Biochemist: The target is a Limosilactobacillus ribosomal protein eL8/eL30/eS12/Gadd45 domain-containing protein: MIKNKRQTMNLLGIARRAQKVVSGEATVLKAIQTQSVRLVFLAQDAGSATSKKFNDKCAYYNVPLNQSFTKLELSQAIGQSRTVIGITQSGFARKFEELLAMD

The starting nanobody, numbered sequentially, is: QVQLVESGGGLVQAGGSLRLSCAASGRTSSIYNVGWFRQAPGKERDIVAAIYWSSGGPYYADSVKGRFTISRDNAKNTVYLQMNSLKPEDTAVYYCNALVRTRNPGTRYSSWGQGTQVTVSS

Structure prediction before any mutation:
Amino acid sequence: MIKNKRQTMNLLGIARRAQKVVSGEATVLKAIQTQSVRLVFLAQDAGSATSKKFNDKCAYYNVPLNQSFTKLELSQAIGQSRTVIGITQSGFARKFEELLAMD
Amino acid sequence: QVQLVESGGGLVQAGGSLRLSCAASGRTSSIYNVGWFRQAPGKERDIVAAIYWSSGGPYYADSVKGRFTISRDNAKNTVYLQMNSLKPEDTAVYYCNALVRTRNPGTRYSSWGQGTQVTVSS
Repeated sequence: MIKNKRQTMNLLGIARRAQKVVSGEATVLKAIQTQSVRLVFLAQDAGSATSKKFNDKCAYYNVPLNQSFTKLELSQAIGQSRTVIGITQSGFARKFEELLAMD
Repeated sequence: QVQLVESGGGLVQAGGSLRLSCAASGRTSSIYNVGWFRQAPGKERDIVAAIYWSSGGPYYADSVKGRFTISRDNAKNTVYLQMNSLKPEDTAVYYCNALVRTRNPGTRYSSWGQGTQVTVSS
């Protein structure tokens, strides 16, 4: 069960409108490598090769990763069909982690 | 959960050395990675170095390659950052960060230390 799902989806829309989101496999991968993203959302239904690639890159570059939402859910939140989304601002990333963290 | 405590910061002249420590406690088996970040006034926190908790080679930001070395003491659950040939632009608060697994598979979030100040005088 995903806590704060609606709040997280709303915040994704806000971050998108504030231009603090990058999306698309190639764009997000480059942003991870150049340290221009602070948190990555990867669709839970991404293909195994894509999932492994982003999991490995986020681990290597010490970027937090969430894989709790489907491609449909992520796409609806930002208004574009996307498998992977990167949050570029640390303030947004911190708010996302607070909403999604379960301590 | 996981608690991180940094130590070893201080004031040092340019060209000098410091060794930072990050002691991890709590549910340390949940740690995937540990990294060092730094934040100068008015700037974002930027990665300095990271080390895989189980295996793999370390990562270094280009600005510190050849000068900084990250290492881990497995027995002490401690990660070190050896900083040599320090420059005034290395002045920052240095934070230890761990990527930590949660109960939800495939999800990993940050745990942060409180930070330690490093000041490099010219």

Structural biologist: All structures and binding effects here are predictions, and experiments might show otherwise.

Biochemist: What does Leu99Ser/Tyr109Met do in the nanobody's CDR3?

Structural biologist: The starting design, our template, has no reliable pose, so neither residue has known partners. The mutant is predicted to bind worse, and its placement is also uncertain.

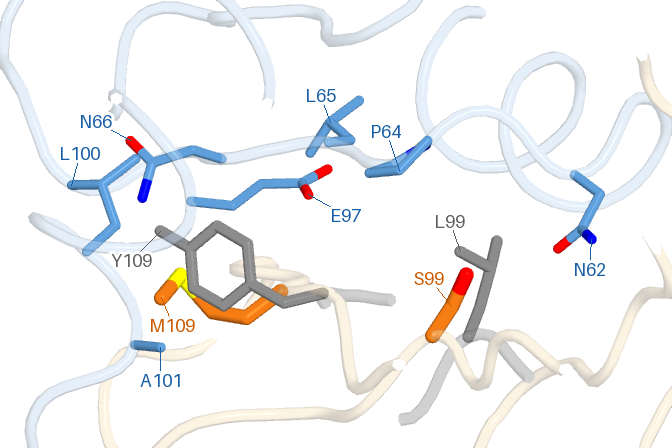
Leu99Ser/Tyr109Met with target Pro64, Glu97 and Leu100, showing old side chains in gray, new ones in orange and target residues in blue. These views use one predicted model apiece and draw its polar contacts as dashes; the discussion ignores those that don't recur across predictions.

Biochemist: And Asn33Leu/Ser110Lys, in CDR1 and CDR3?

Structural biologist: Their original contacts are likewise unknown. This pair comes out behind in the prediction, with no dependable pose to explain why.

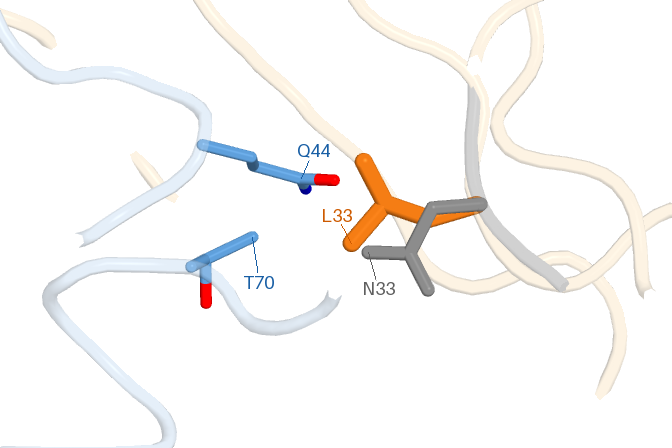
Asn33Leu with target Gln44 and Thr70, the old binder overlaid on the new pose.

Biochemist: What about Asn33Leu/Tyr109Glu/Ser110Arg?

Structural biologist: Two neighboring neutral residues become oppositely charged. The mutant is expected to be a weaker binder, and its position stays unresolved.

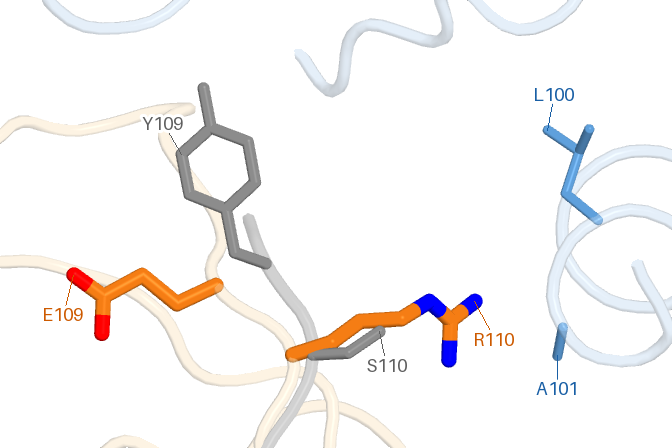
Ser110Arg and Tyr109Glu with target Leu100 and Ala101, the old binder overlaid on the new pose.

Biochemist: Asn33Leu/Tyr59Phe/Leu99Tyr touches all three CDRs. How does it fare?

Structural biologist: It is predicted to diminish binding. No contacts are trustworthy before or after, so I can't single out a swap.

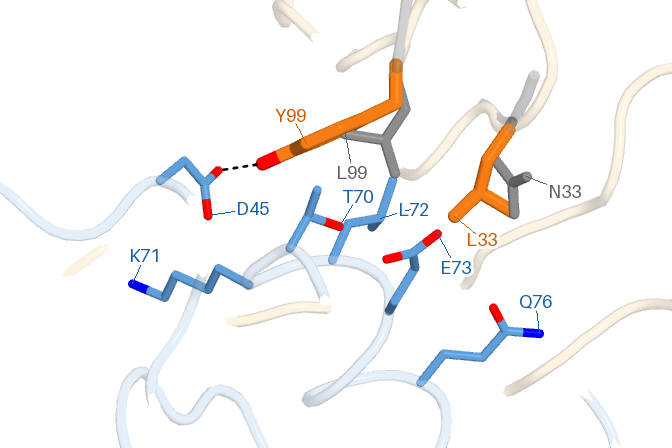
Leu99Tyr and Asn33Leu with target Thr70, Leu72 and Glu73, the old binder overlaid on the new pose.

Biochemist: And Ser110Tyr alone?

Structural biologist: Trading a small hydroxyl side chain for a large aromatic one is expected to reduce affinity. The pose remains doubtful.

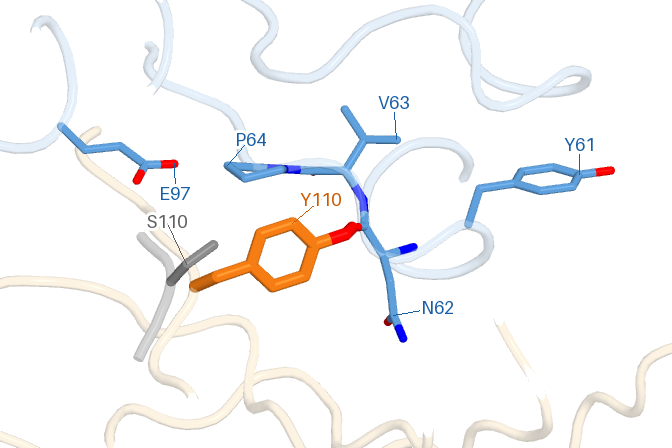
Ser110Tyr with target Asn62, Pro64 and Glu97.

Biochemist: What about Ala50Gln, in CDR2?

Structural biologist: A methyl group becomes a longer, polar side chain. The prediction puts this mutant behind, again without a credible interface.

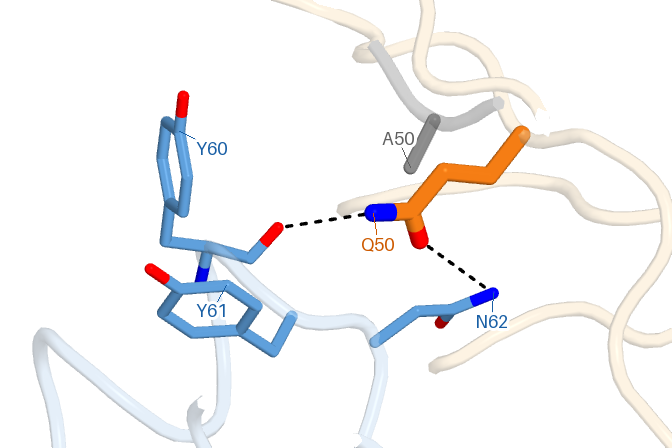
Ala50Gln with target Tyr60, Tyr61 and Asn62.

Biochemist: And Ser110Asn?

Structural biologist: That keeps the position polar. It is predicted to bind worse, for reasons the unsettled pose can't reveal.

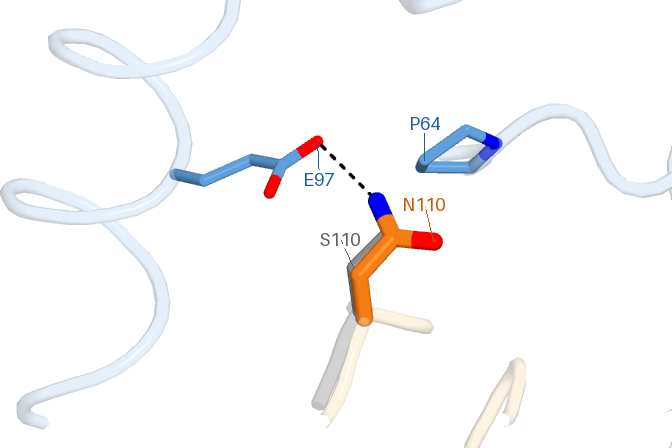
Ser110Asn with target Pro64 and Glu97.

Biochemist: What happens with Tyr52Arg/Asn104Leu, in CDR2 and CDR3?

Structural biologist: Neither old residue has an assignable partner. The pair is predicted to boost binding greatly and becomes the template. A defined pose appears, with Arg52 grazing target Asp56 and Ala59, and Leu104 resting against target Leu100. Charge attraction and hydrophobic contact may both help, but the swaps aren't tested separately.

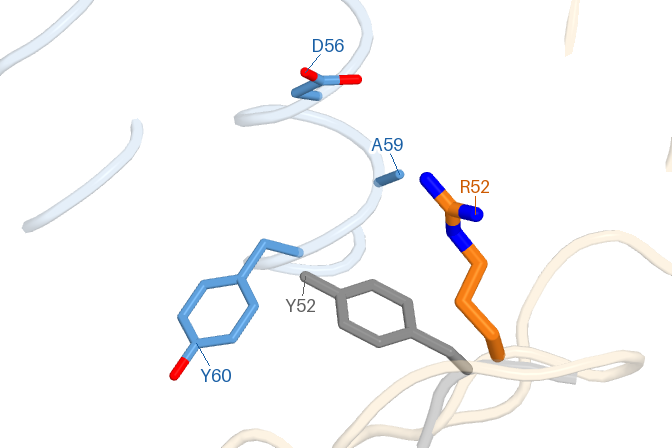
Tyr52Arg with target Asp56, Ala59 and Tyr60.

Biochemist: How does Ser110Tyr do on this template?

Structural biologist: Ser110 only brushes target Pro64 and Glu97. The mutant comes out far behind in the prediction and has no reliable pose. Perhaps the ring is hard to accommodate with these neighbors.

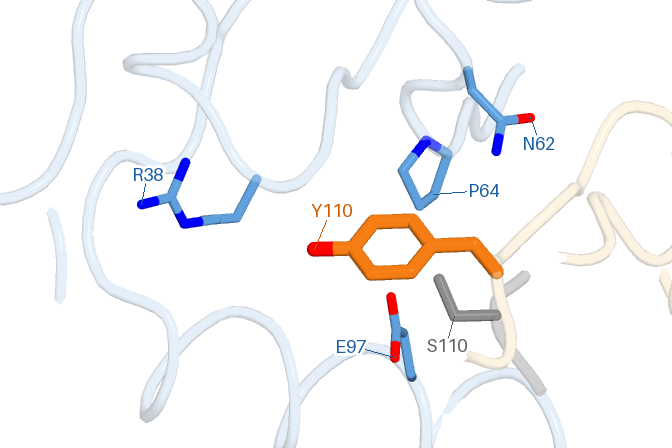
Ser110Tyr with target Arg38, Asn62, Pro64 and Glu97.

Biochemist: And Asn33Val/Leu99Ser/Tyr109His?

Structural biologist: Asn33 hydrogen-bonds to the target's Asn62 and Ala59 backbone. Leu99 lies against target Asn62, Val63 and Pro64, and Tyr109 against target Glu97. A much weaker binder is expected, and the pose becomes uncertain. Losing polar bonds and nonpolar packing together could explain that.

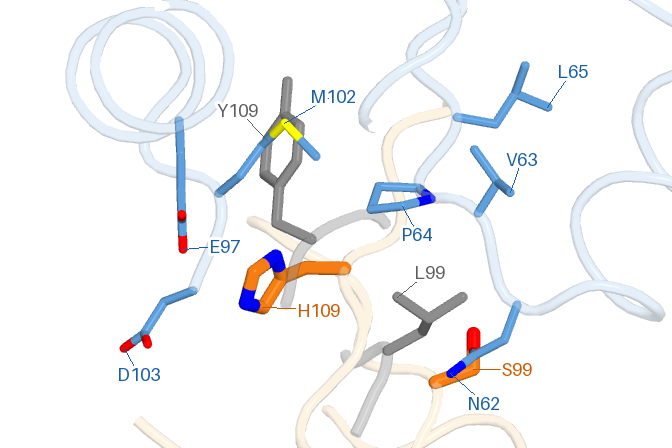
Tyr109His and Leu99Ser with target Asn62, Pro64 and Glu97.

Biochemist: What about Asn33Asp/Gly35Tyr/Arg103Tyr?

Structural biologist: Asn33 makes those same bonds, while Gly35 in CDR1 skims target Asn62 and Arg103 in CDR3 skims target Asp103. The trio is expected to reduce affinity sharply, leaving no clear pose. Aspartate can't donate a hydrogen bond to a backbone carbonyl, and Tyr35 may crowd the site, though neither effect is isolated.

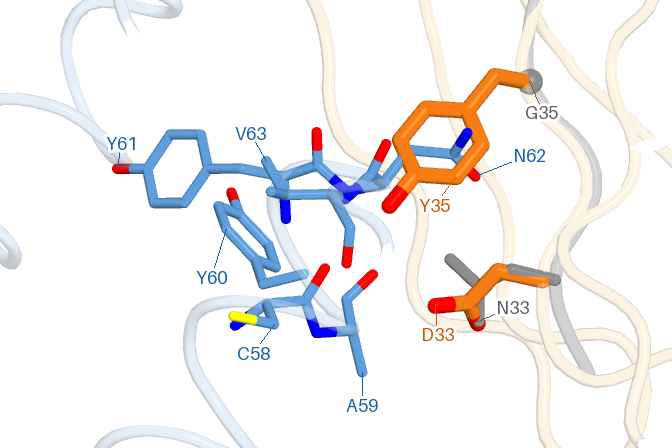
Gly35Tyr and Asn33Asp with target Ala59 and Asn62, the mutant overlaid on the earlier pose.

Biochemist: And Ala50Phe/Arg108Val/Ser110Tyr?

Structural biologist: Ala50 sits against target Asn62. Arg108, in CDR3, hydrogen-bonds to target Asn55 and pairs backbones with target Leu65, while Ser110 brushes target Pro64 and Glu97. This mutant is predicted to bind better and becomes the template.

The pose shifts. Phe50 covers target Tyr61 and Asn62, Val108 keeps the backbone pairing, and Tyr110 bonds to the target's Asn62 backbone while packing against that residue and Pro64. Framework Glu44 and Arg45 gain hydrogen bonds to target Ser90 and Arg38 respectively, while nanobody Ile47 and Tyr59 lose packing. Since Ser110Tyr alone loses ground, its fit probably depends on the accompanying swaps.

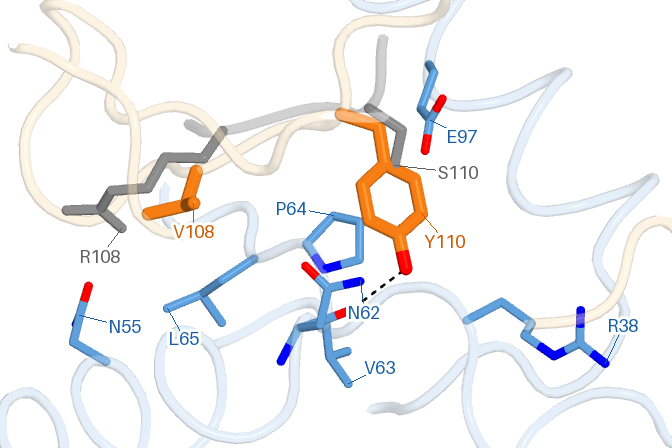
Ser110Tyr and Arg108Val with target Asn55, Asn62, Pro64 and Leu65.

Biochemist: What does Tyr109Leu do?

Structural biologist: Tyr109 now hydrogen-bonds to target Asn66 and packs against it, Leu100 and Met102. The swap is expected to enhance affinity and joins the template. Leu109 nestles against Glu97, Leu100 and Ala101 on a target helix, where a compact hydrophobic group seems to fit better. Nanobody Leu104 gains contact with target Ile2, Thr107 bonds to target Asn66, and Gly106 takes over from Thr107 in bonding to the target's Gln67 backbone.

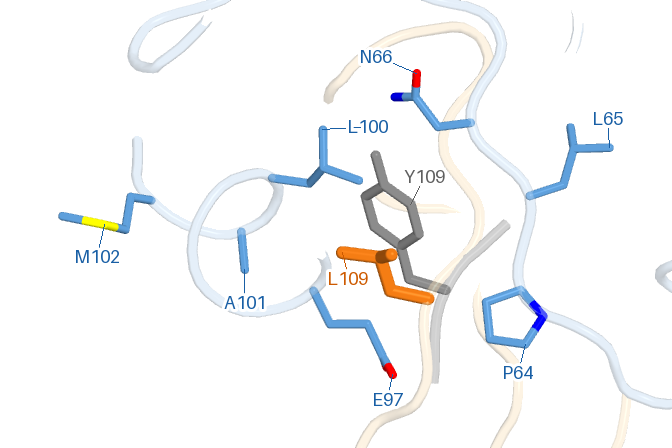
Tyr109Leu with target Asn66, Glu97, Leu100 and Ala101.

Biochemist: And Leu99Ile/Leu109Gln/Tyr110Phe?

Structural biologist: Leu99 contacts target Ala59, Asn62 and Pro64, Leu109 lies on that helix, and Tyr110 bonds to the target's Asn62 backbone. The mutant is predicted to bind far worse, with no dependable pose. Altered branching at 99, polarity at 109 or the missing hydroxyl at 110 could each contribute.

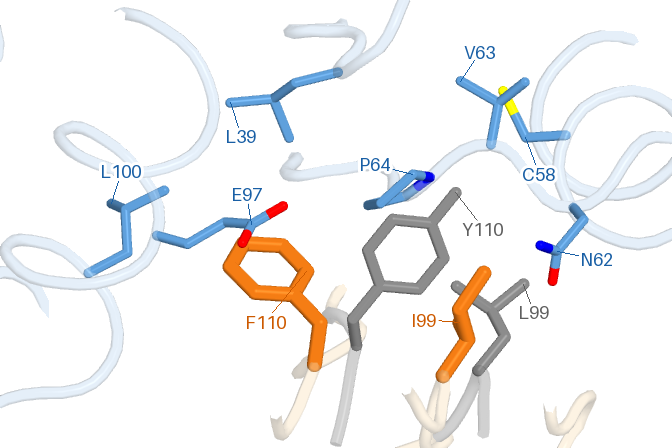
Tyr110Phe and Leu99Ile with target Asn62, Val63 and Pro64.

Biochemist: How about Thr107Asn, in CDR3?

Structural biologist: Thr107 hydrogen-bonds to target Asn66 and Ser68. Predicted binding is about unchanged, so the template stays. Asn107 keeps the first bond and trades the second for the target's Leu100 backbone, while Leu109 loses contact with target Glu97. The changes may roughly cancel.

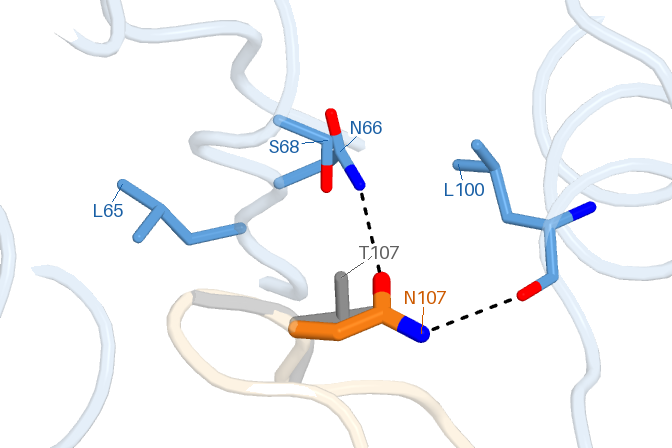
Thr107Asn with target Asn66, Ser68 and Leu100.

Biochemist: And Asn33Ile?

Structural biologist: Asn33 still bonds to the target's Asn62 and Ala59 backbone. This swap is predicted to diminish binding severely, and the pose is no longer reliable. Isoleucine's side chain can make neither bond, suggesting that the amide anchors the interface. That fits the poor showing of the mutants carrying Val33 or Asp33.

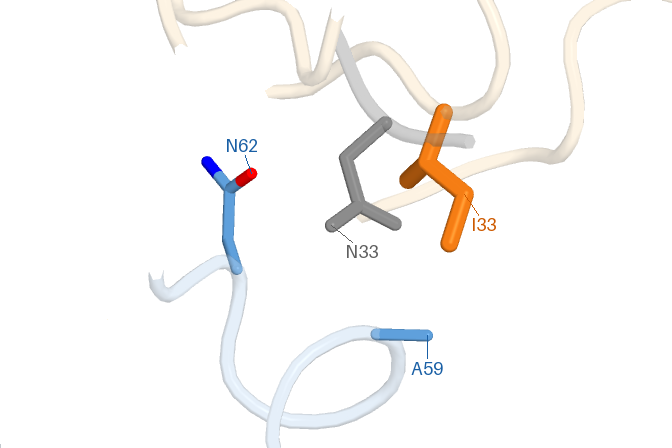
Asn33Ile with target Ala59 and Asn62.

Biochemist: What about Thr107Ile/Tyr110His?

Structural biologist: Thr107 bonds to target Asn66 and Ser68, and Tyr110 engages target Asn62 and Pro64. The mutant comes out about level in the prediction and isn't carried forward. Ile107 makes only glancing contacts. His110 keeps the Asn62 backbone bond and Pro64 packing, and adds bonds to the Asn62 side chain and, through its own backbone, target Glu97. Nanobody Arg45 gains packing with target Arg94, while Leu104 leaves target Ile2. Gains may offset losses, or the bonds at 107 may matter little.

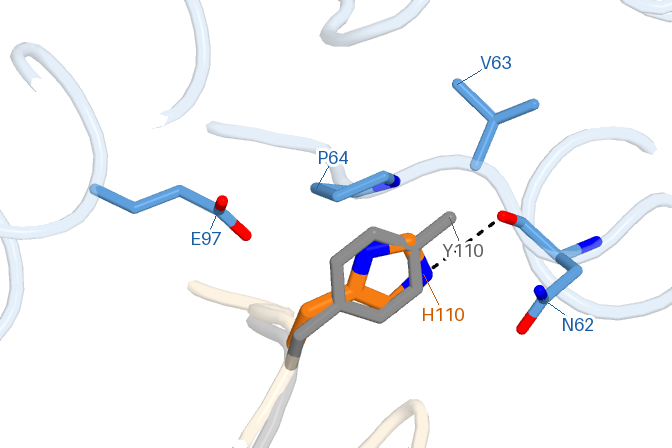
Tyr110His with target Asn62, Pro64 and Glu97.

Biochemist: Which design is best overall?

Structural biologist: Ala50Phe/Tyr52Arg/Asn104Leu/Arg108Val/Tyr109Leu/Ser110Tyr has a confidently modelled interface and is predicted to bind far better than the start. Its sequence is: QVQLVESGGGLVQAGGSLRLSCAASGRTSSIYNVGWFRQAPGKERDIVAFIRWSSGGPYYADSVKGRFTISRDNAKNTVYLQMNSLKPEDTAVYYCNALVRTRLPGTVLYSWGQGTQVTVSS

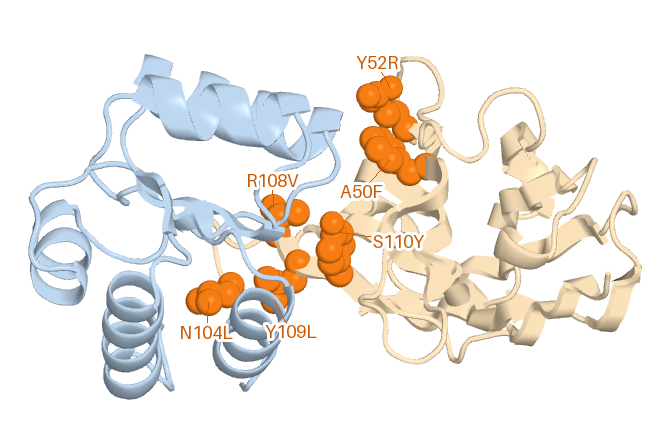
The final complex, with the target pale blue, the nanobody pale orange and changed side chains as orange spheres.

Biochemist: So what does this target want from a binder?

Structural biologist: The predictions favor surrounding the target's stretch from Ala59 to Pro64. The nanobody's Asn33 supplies an amide for hydrogen bonds, Tyr32, Phe50 and Leu99 supply packing, and Arg52 packs against target Tyr60 and bonds to its backbone. Position 110 suits a ring that can hydrogen-bond, tyrosine or possibly histidine, though tyrosine is favored only alongside Phe50 and Val108.

In CDR3, they favor backbone pairing from Gly106 and Val108 to target Gln67 and Leu65, leucine at 109 against the target helix, and leucine at 104 against target Met1 and Ile2. Position 107 is more tolerant. Framework Glu44 adds a salt bridge to target Arg38, although Arg45 sits near the like-charged target Arg94.

Above all, the predictions argue against replacing Asn33. More tentatively, because those swaps come in combinations, they discourage changing Leu99, adding bulk at 35 or putting a polar side chain in place of Leu109.